The starting design was a 118-residue nanobody directed against the ubiquitin-like protein Mdy2 of Saccharomyces cerevisiae, and it sat with its binding loops across the target's β-strands. All structures and effects described here came from a structure prediction model, and real binding may differ.

Target sequence: MAHHHHHHVDDDDKMDNAAVHLTLKKIQAPKFSIEHDFSPSDTILQIKQHLISEEKASHISEIKLLLKGKVLHDNLFLSDLKVTPANSTITVMIKPNP

Starting nanobody: QVQLVESGGGLVQAGGSLRLSCAASRSIVNFVSFGWYRQAPGKQRELVADIIMFGWITYADSVKGRFTIARDNAKNTAYLQMNSLKPEDTAVYYCNAVPQLDIGRVLWGQGTQVTVSS

Residues are numbered sequentially along each chain, not by an antibody scheme. The binder's V32 in CDR1 and I52, F54 and W56 in CDR2 gathered around target M93, with W56 also reaching target E62, K64 and I94 to P96. In CDR3, Q100 met target G69 and I103 rested on target T91. Each mutant carried one binder swap, made in and compared with the working design, the best up to that point.

The first swap, I52→L, changed a CDR2 residue lying against target Q28 and M93. The mutant ranked about the same and was not kept. Leucine touched the same residues, suggesting that moving the branch of this side chain mattered little.

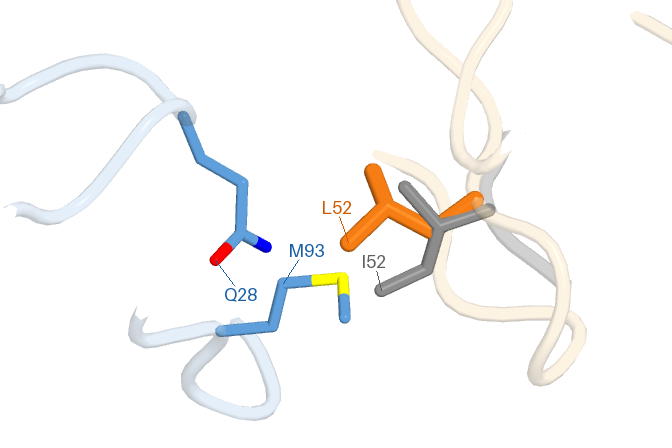
The I52→L swap beside target Q28 and M93, with the old side chain gray, the new one orange and target residues blue. Only one of the repeated predictions is pictured each time, with dashes for its possible hydrogen bonds; the text goes by what most predictions agree on, which may be fewer bonds.

F54→L replaced the CDR2 ring that lay among target K64, L66, V71 and M93. This mutant ranked far worse. It could not be placed confidently on the target, so its contacts were uncertain, but leucine may have covered this largely nonpolar patch less well than phenylalanine.

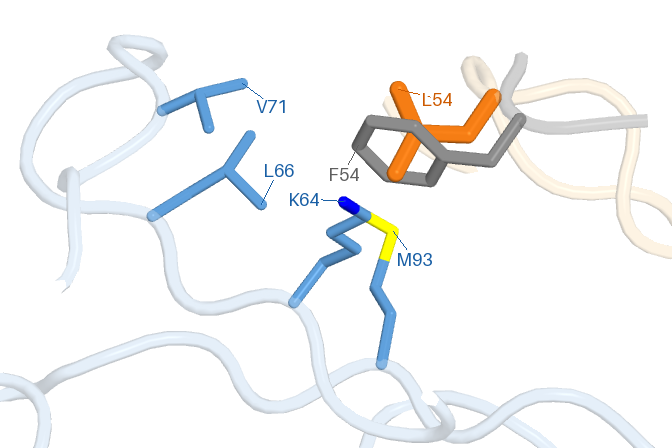
F54→L with target K64, L66, V71 and M93.

I52→T put a smaller, polar residue where isoleucine touched target Q28 and M93. The result was expected to be a far stronger binder and became the working design. Threonine retained only the M93 contact, and binder F54 lost touch with target L66. These losses did not explain the gain, though less bulk or more polarity may have suited the site.

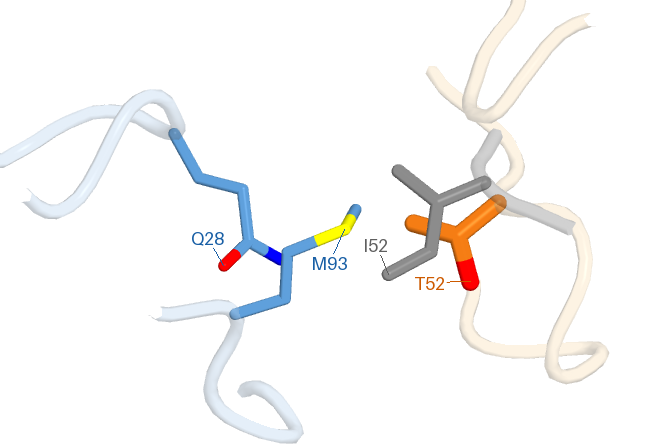
I52→T with target Q28 and M93.

In CDR3, Q100→L removed an amide from a residue that touched target G69 and hydrogen-bonded to its backbone. The ranking hardly moved, and glutamine stayed. Leucine kept the contact without the bond, which therefore seemed to contribute little.

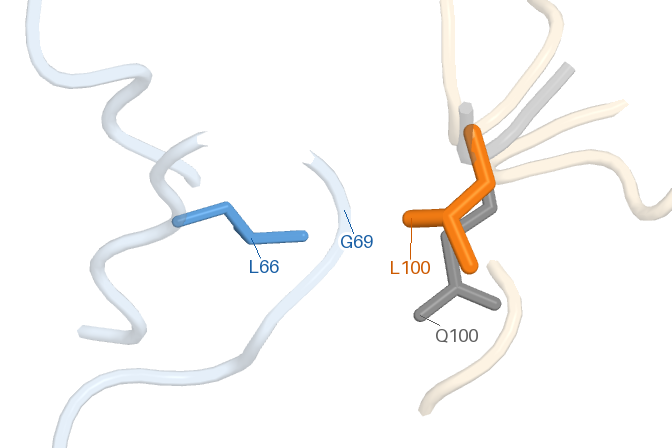
Q100→L near target L66 and G69.

V32→L lengthened a CDR1 side chain resting on target M93. A weaker binder was predicted. Leucine reached target L66 as well as M93, so added contact was no guarantee of improvement; its shape may have fitted less comfortably than that of β-branched valine.

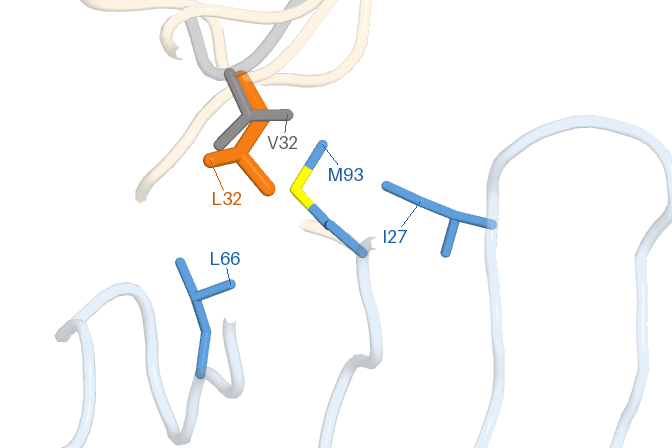
V32→L among target I27, L66 and M93.

V98→F introduced a ring at a CDR3 position that only grazed target I27. The mutant ranked level with the working design and was set aside. Phenylalanine made fuller contact with I27, but that alone apparently brought no net benefit.

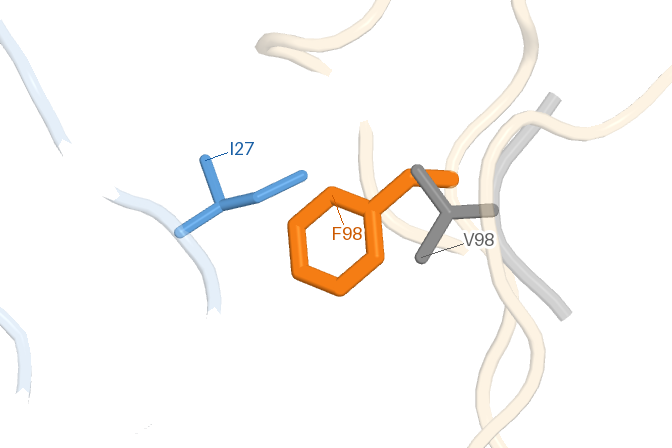
V98→F beside target I27.

S33→G removed a CDR1 side chain that had no consistent contact with the target. It ranked better and was carried forward, giving I52→T + S33→G. Glycine merely brushed target I27, but binder V32 now met I27, and framework residues joined in: Y37 hydrogen-bonded to target K31 and L47 touched target A29. Binder W56 lost target E62, and Q100 lost its bond to target G69. Removing the side chain probably let the nanobody settle closer to the target's I27 to K31 loop.

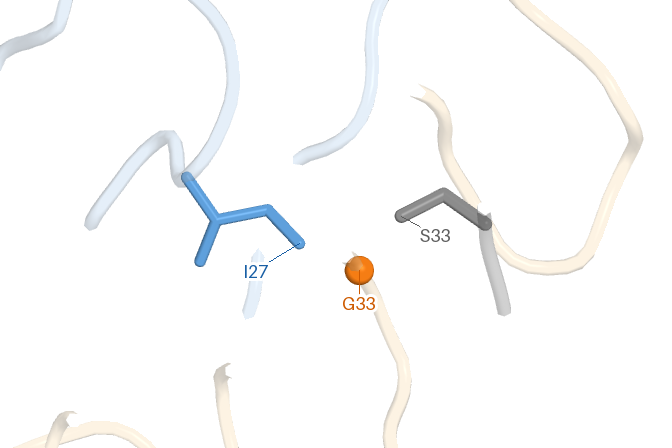
S33→G beside target I27.

V106→E placed a negative charge at a CDR3 position with no regular target partner. Predicted binding was essentially unchanged, so valine remained. The glutamate formed a salt bridge with target K31, which also bonded to binder N96 in place of Y37. Contacts from binder V32 to target I27 and binder L101 to target K68 disappeared, so gains and losses may have cancelled.

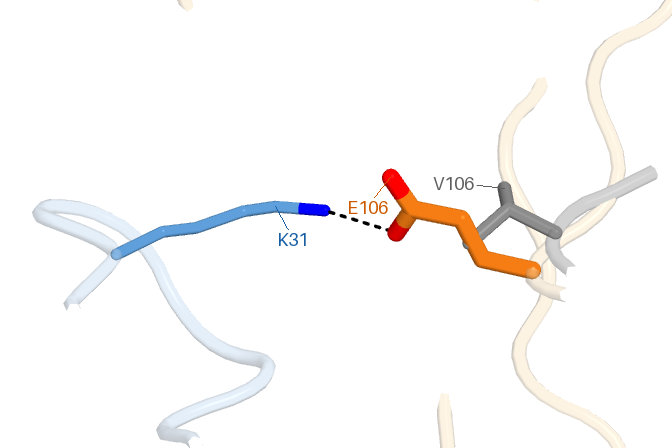
V106→E beside target K31.

V98→G removed a side chain that by now lay firmly against target I27. The mutant was expected to bind far more weakly. Glycine made no lasting contact, binder Y37 lost target K31, and binder D50 lost target Q28 and A29, although binder D102 gained target K68. A side chain at position 98 seemed to help hold the neighbouring contacts in place.

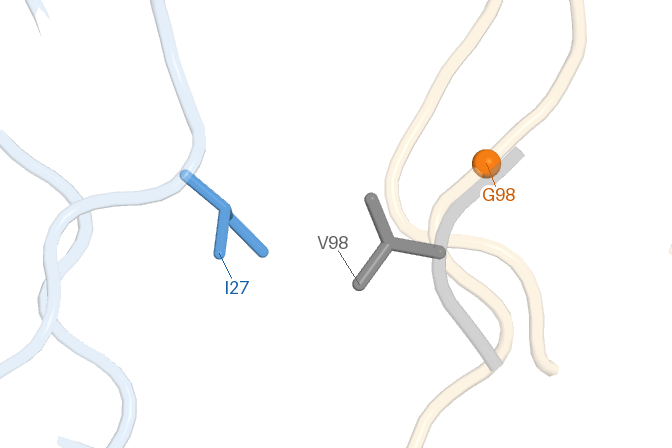
V98→G beside target I27.

V98→Q exchanged the same valine, next to target I27, for a longer polar residue. It ranked far worse. Glutamine still touched I27 and binder Q100 regained its bond to target G69, but binder L101 left target K68 and I103 left target K25. A flexible amide may have supported CDR3 less well than compact valine.

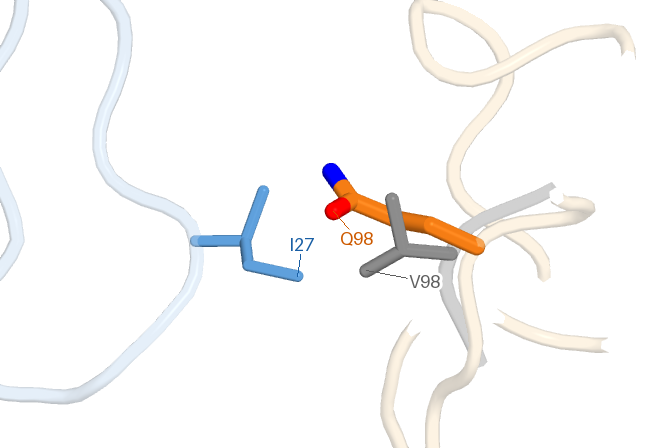
V98→Q beside target I27.

D50→N neutralised a CDR2 residue that touched target Q28 and hydrogen-bonded to the backbone of target A29. The prediction was for a weaker binder. Asparagine held neither contact, and binder V32, Y37 and L47 also came away from that target loop. Since the two side chains are similar in size, the carboxylate was probably needed as a better acceptor for the backbone NH.

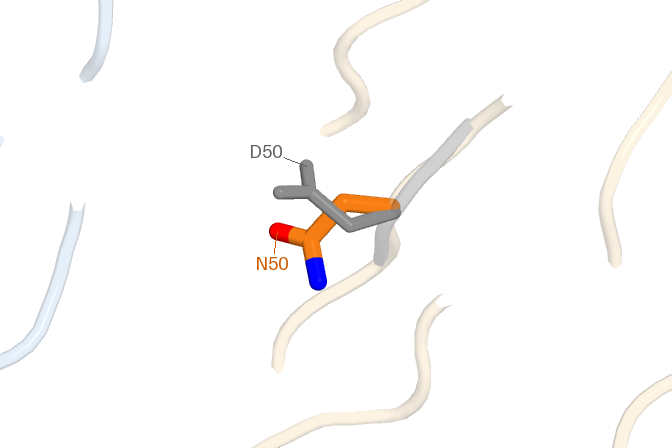
D50→N, with the old binder laid onto the new pose and no target residue close enough to be drawn.

G33→A added a methyl group where glycine skimmed target I27. This ranked worse. Alanine's contact with I27 was just as marginal, while binder L101 lost its packing and backbone bond with target K68. Because glycine also outranked serine, the position seemed to need either empty space or glycine's backbone freedom.

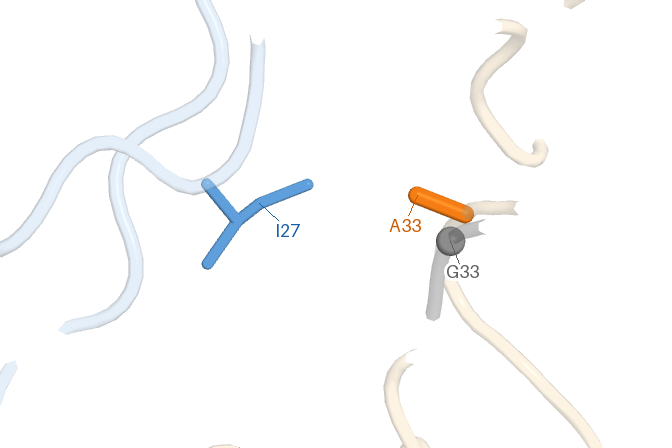
G33→A beside target I27.

F54→W enlarged the ring at the target patch formed by K64, L66, V71 and M93. A far weaker binder was expected. Tryptophan touched only K64 and M93, and binder V32, Y37 and L47 lost their contacts with target I27, K31 and A29, respectively. Taken with the leucine result, this suggested a site closely matched to the size and shape of phenylalanine.

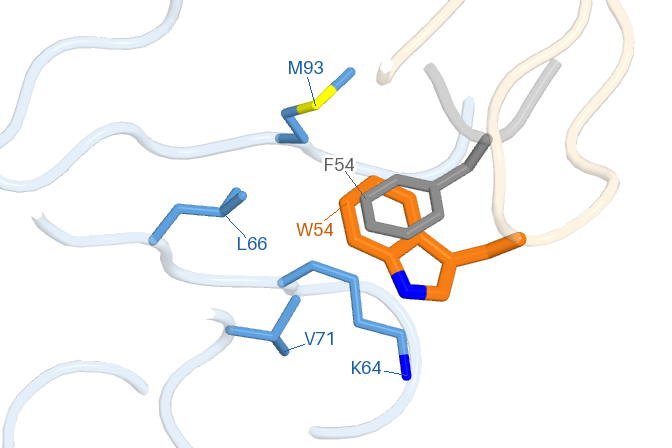
F54→W with target K64, L66, V71 and M93.

V32→I added a carbon to the valine that touched target I27 and M93. The two designs ranked alike, and valine was retained. Isoleucine preserved both contacts, although binder I103 lost I27 and L101 lost its bond to target K68. Unlike the leucine tried in an earlier working design, isoleucine shares valine's β-branch, which may explain the tolerance.

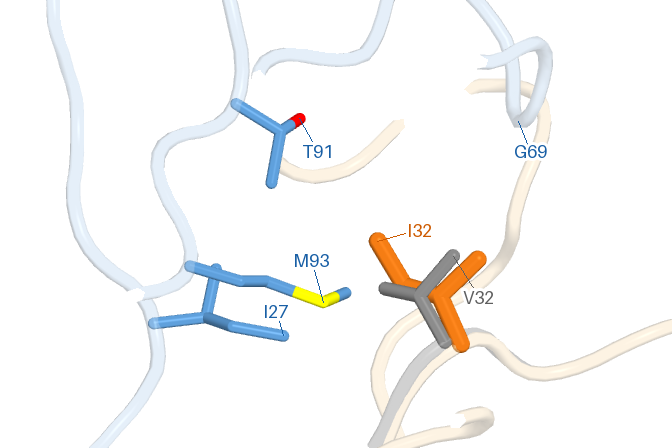
V32→I among target I27, G69, T91 and M93.

I103→L reshaped a CDR3 side chain spanning target K25, I27, T89 and T91. The mutant ranked far worse. Leucine kept only T91 and reached target L66, while binder V32, Y37 and D50 lost contacts along the target's I27 to K31 loop. With size unchanged, the different branching probably drew the side chain toward another site and disturbed the wider fit.

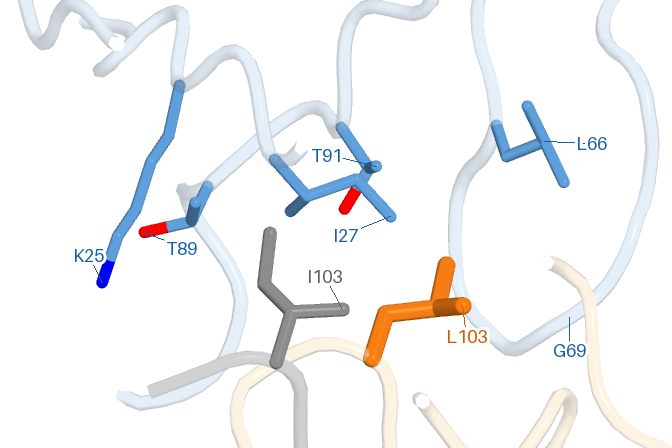
I103→L with target K25, I27, L66, G69, T89 and T91.

V98→Y set a hydroxyl-bearing ring where valine met target I27. Expected to be a stronger binder, this mutant became the working design. Tyrosine lay against I27 and hydrogen-bonded to target K31, although binder V32 and I103 lost I27 and L101 lost its bond to target K68. The neutral result for phenylalanine pointed to the hydroxyl as the useful feature, but that comparison predated S33→G.

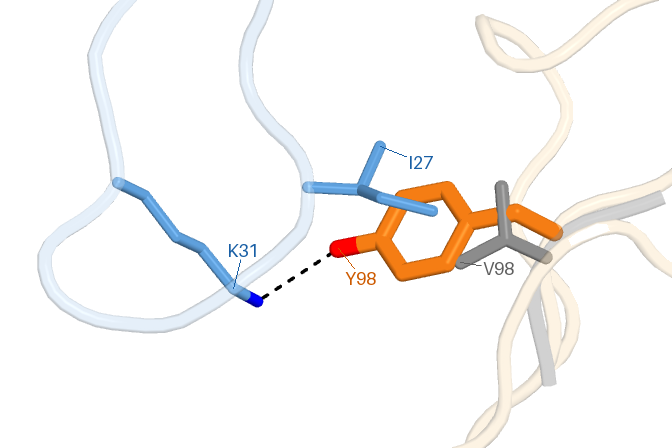
V98→Y with target I27 and K31.

I103→G deleted the side chain then resting on target K25, T89 and T91. It ranked worse. Glycine kept only faint contact with these residues, and a new backbone bond from binder G104 to target K25 apparently did not repay the lost packing.

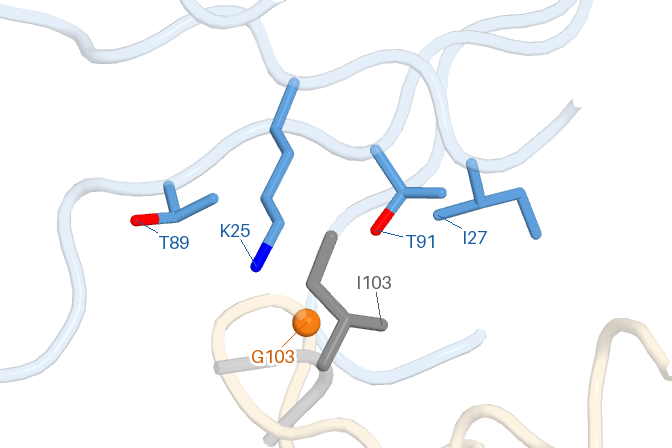
I103→G with target K25, I27, T89 and T91.

Y98→R put a positive charge in place of the ring that touched target I27 and bonded to target K31. Binding was predicted to be far weaker. The nanobody shifted, leaving arginine against target I27 and Q28, while binder Y37 lost K31 and both L47 and D50 lost their links to target A29. Repulsion from the target lysine was a plausible cause.

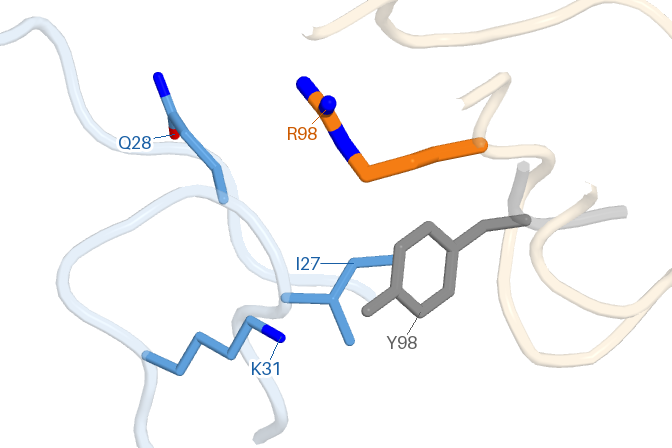
Y98→R with target I27, Q28 and K31.

Y98→M substituted a flexible, nonpolar chain for the tyrosine bridging target I27 and K31. This mutant ranked far worse. Methionine touched I27 without bonding to K31; binder M53 also lost target M93, and I103 lost target K25 and T89. As with glutamine and arginine, reaching I27 with a flexible chain seemed insufficient to support the surrounding interface.

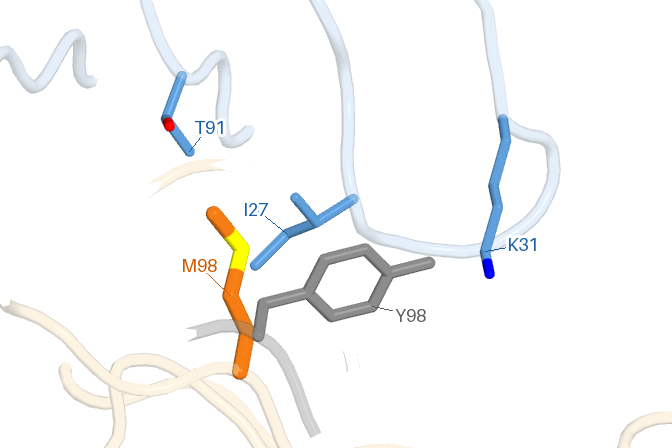
Y98→M with target I27, K31 and T91.

The best design overall carried I52→T + S33→G + V98→Y. It ranked far better than the starting nanobody, and its interface was predicted with confidence.

Final nanobody: QVQLVESGGGLVQAGGSLRLSCAASRSIVNFVGFGWYRQAPGKQRELVADITMFGWITYADSVKGRFTIARDNAKNTAYLQMNSLKPEDTAVYYCNAYPQLDIGRVLWGQGTQVTVSS

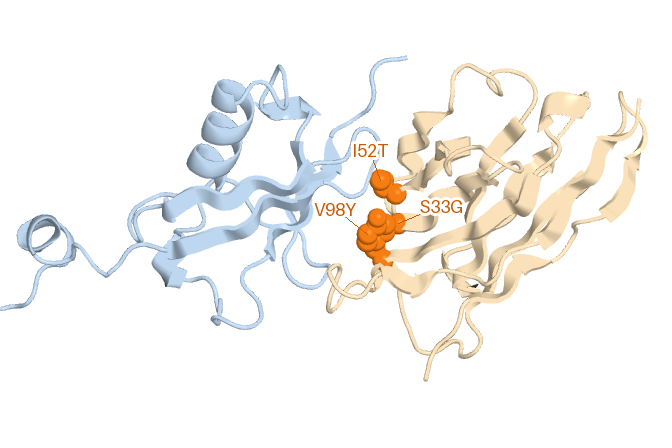
The whole final complex, with the target pale blue, the binder pale orange and side chains that differ from the start as orange spheres.

The predictions favored a binder that covered the nonpolar surface around target M93 while also holding the target's I27 to K31 loop. The surface was covered by binder V32, T52, M53, F54 and W56. Of the residues tried, it suited valine or isoleucine at 32, small polar threonine at 52 and phenylalanine at 54; M53 and W56 were never varied. The loop favored binder glycine at 33, aspartate at 50 to bond to the target backbone, and tyrosine at 98 to combine packing with a hydrogen bond, supported by framework Y37 and L47. Binder position 103 did best with isoleucine against target K25, T89 and T91, whereas 100 and 106 tolerated the swaps tried. The binder changes to avoid were leucine at 32 or 103, a smaller or larger residue at 54, a side chain at 33, a neutral amide at 50, glycine at 98 or 103, and long flexible chains at 98.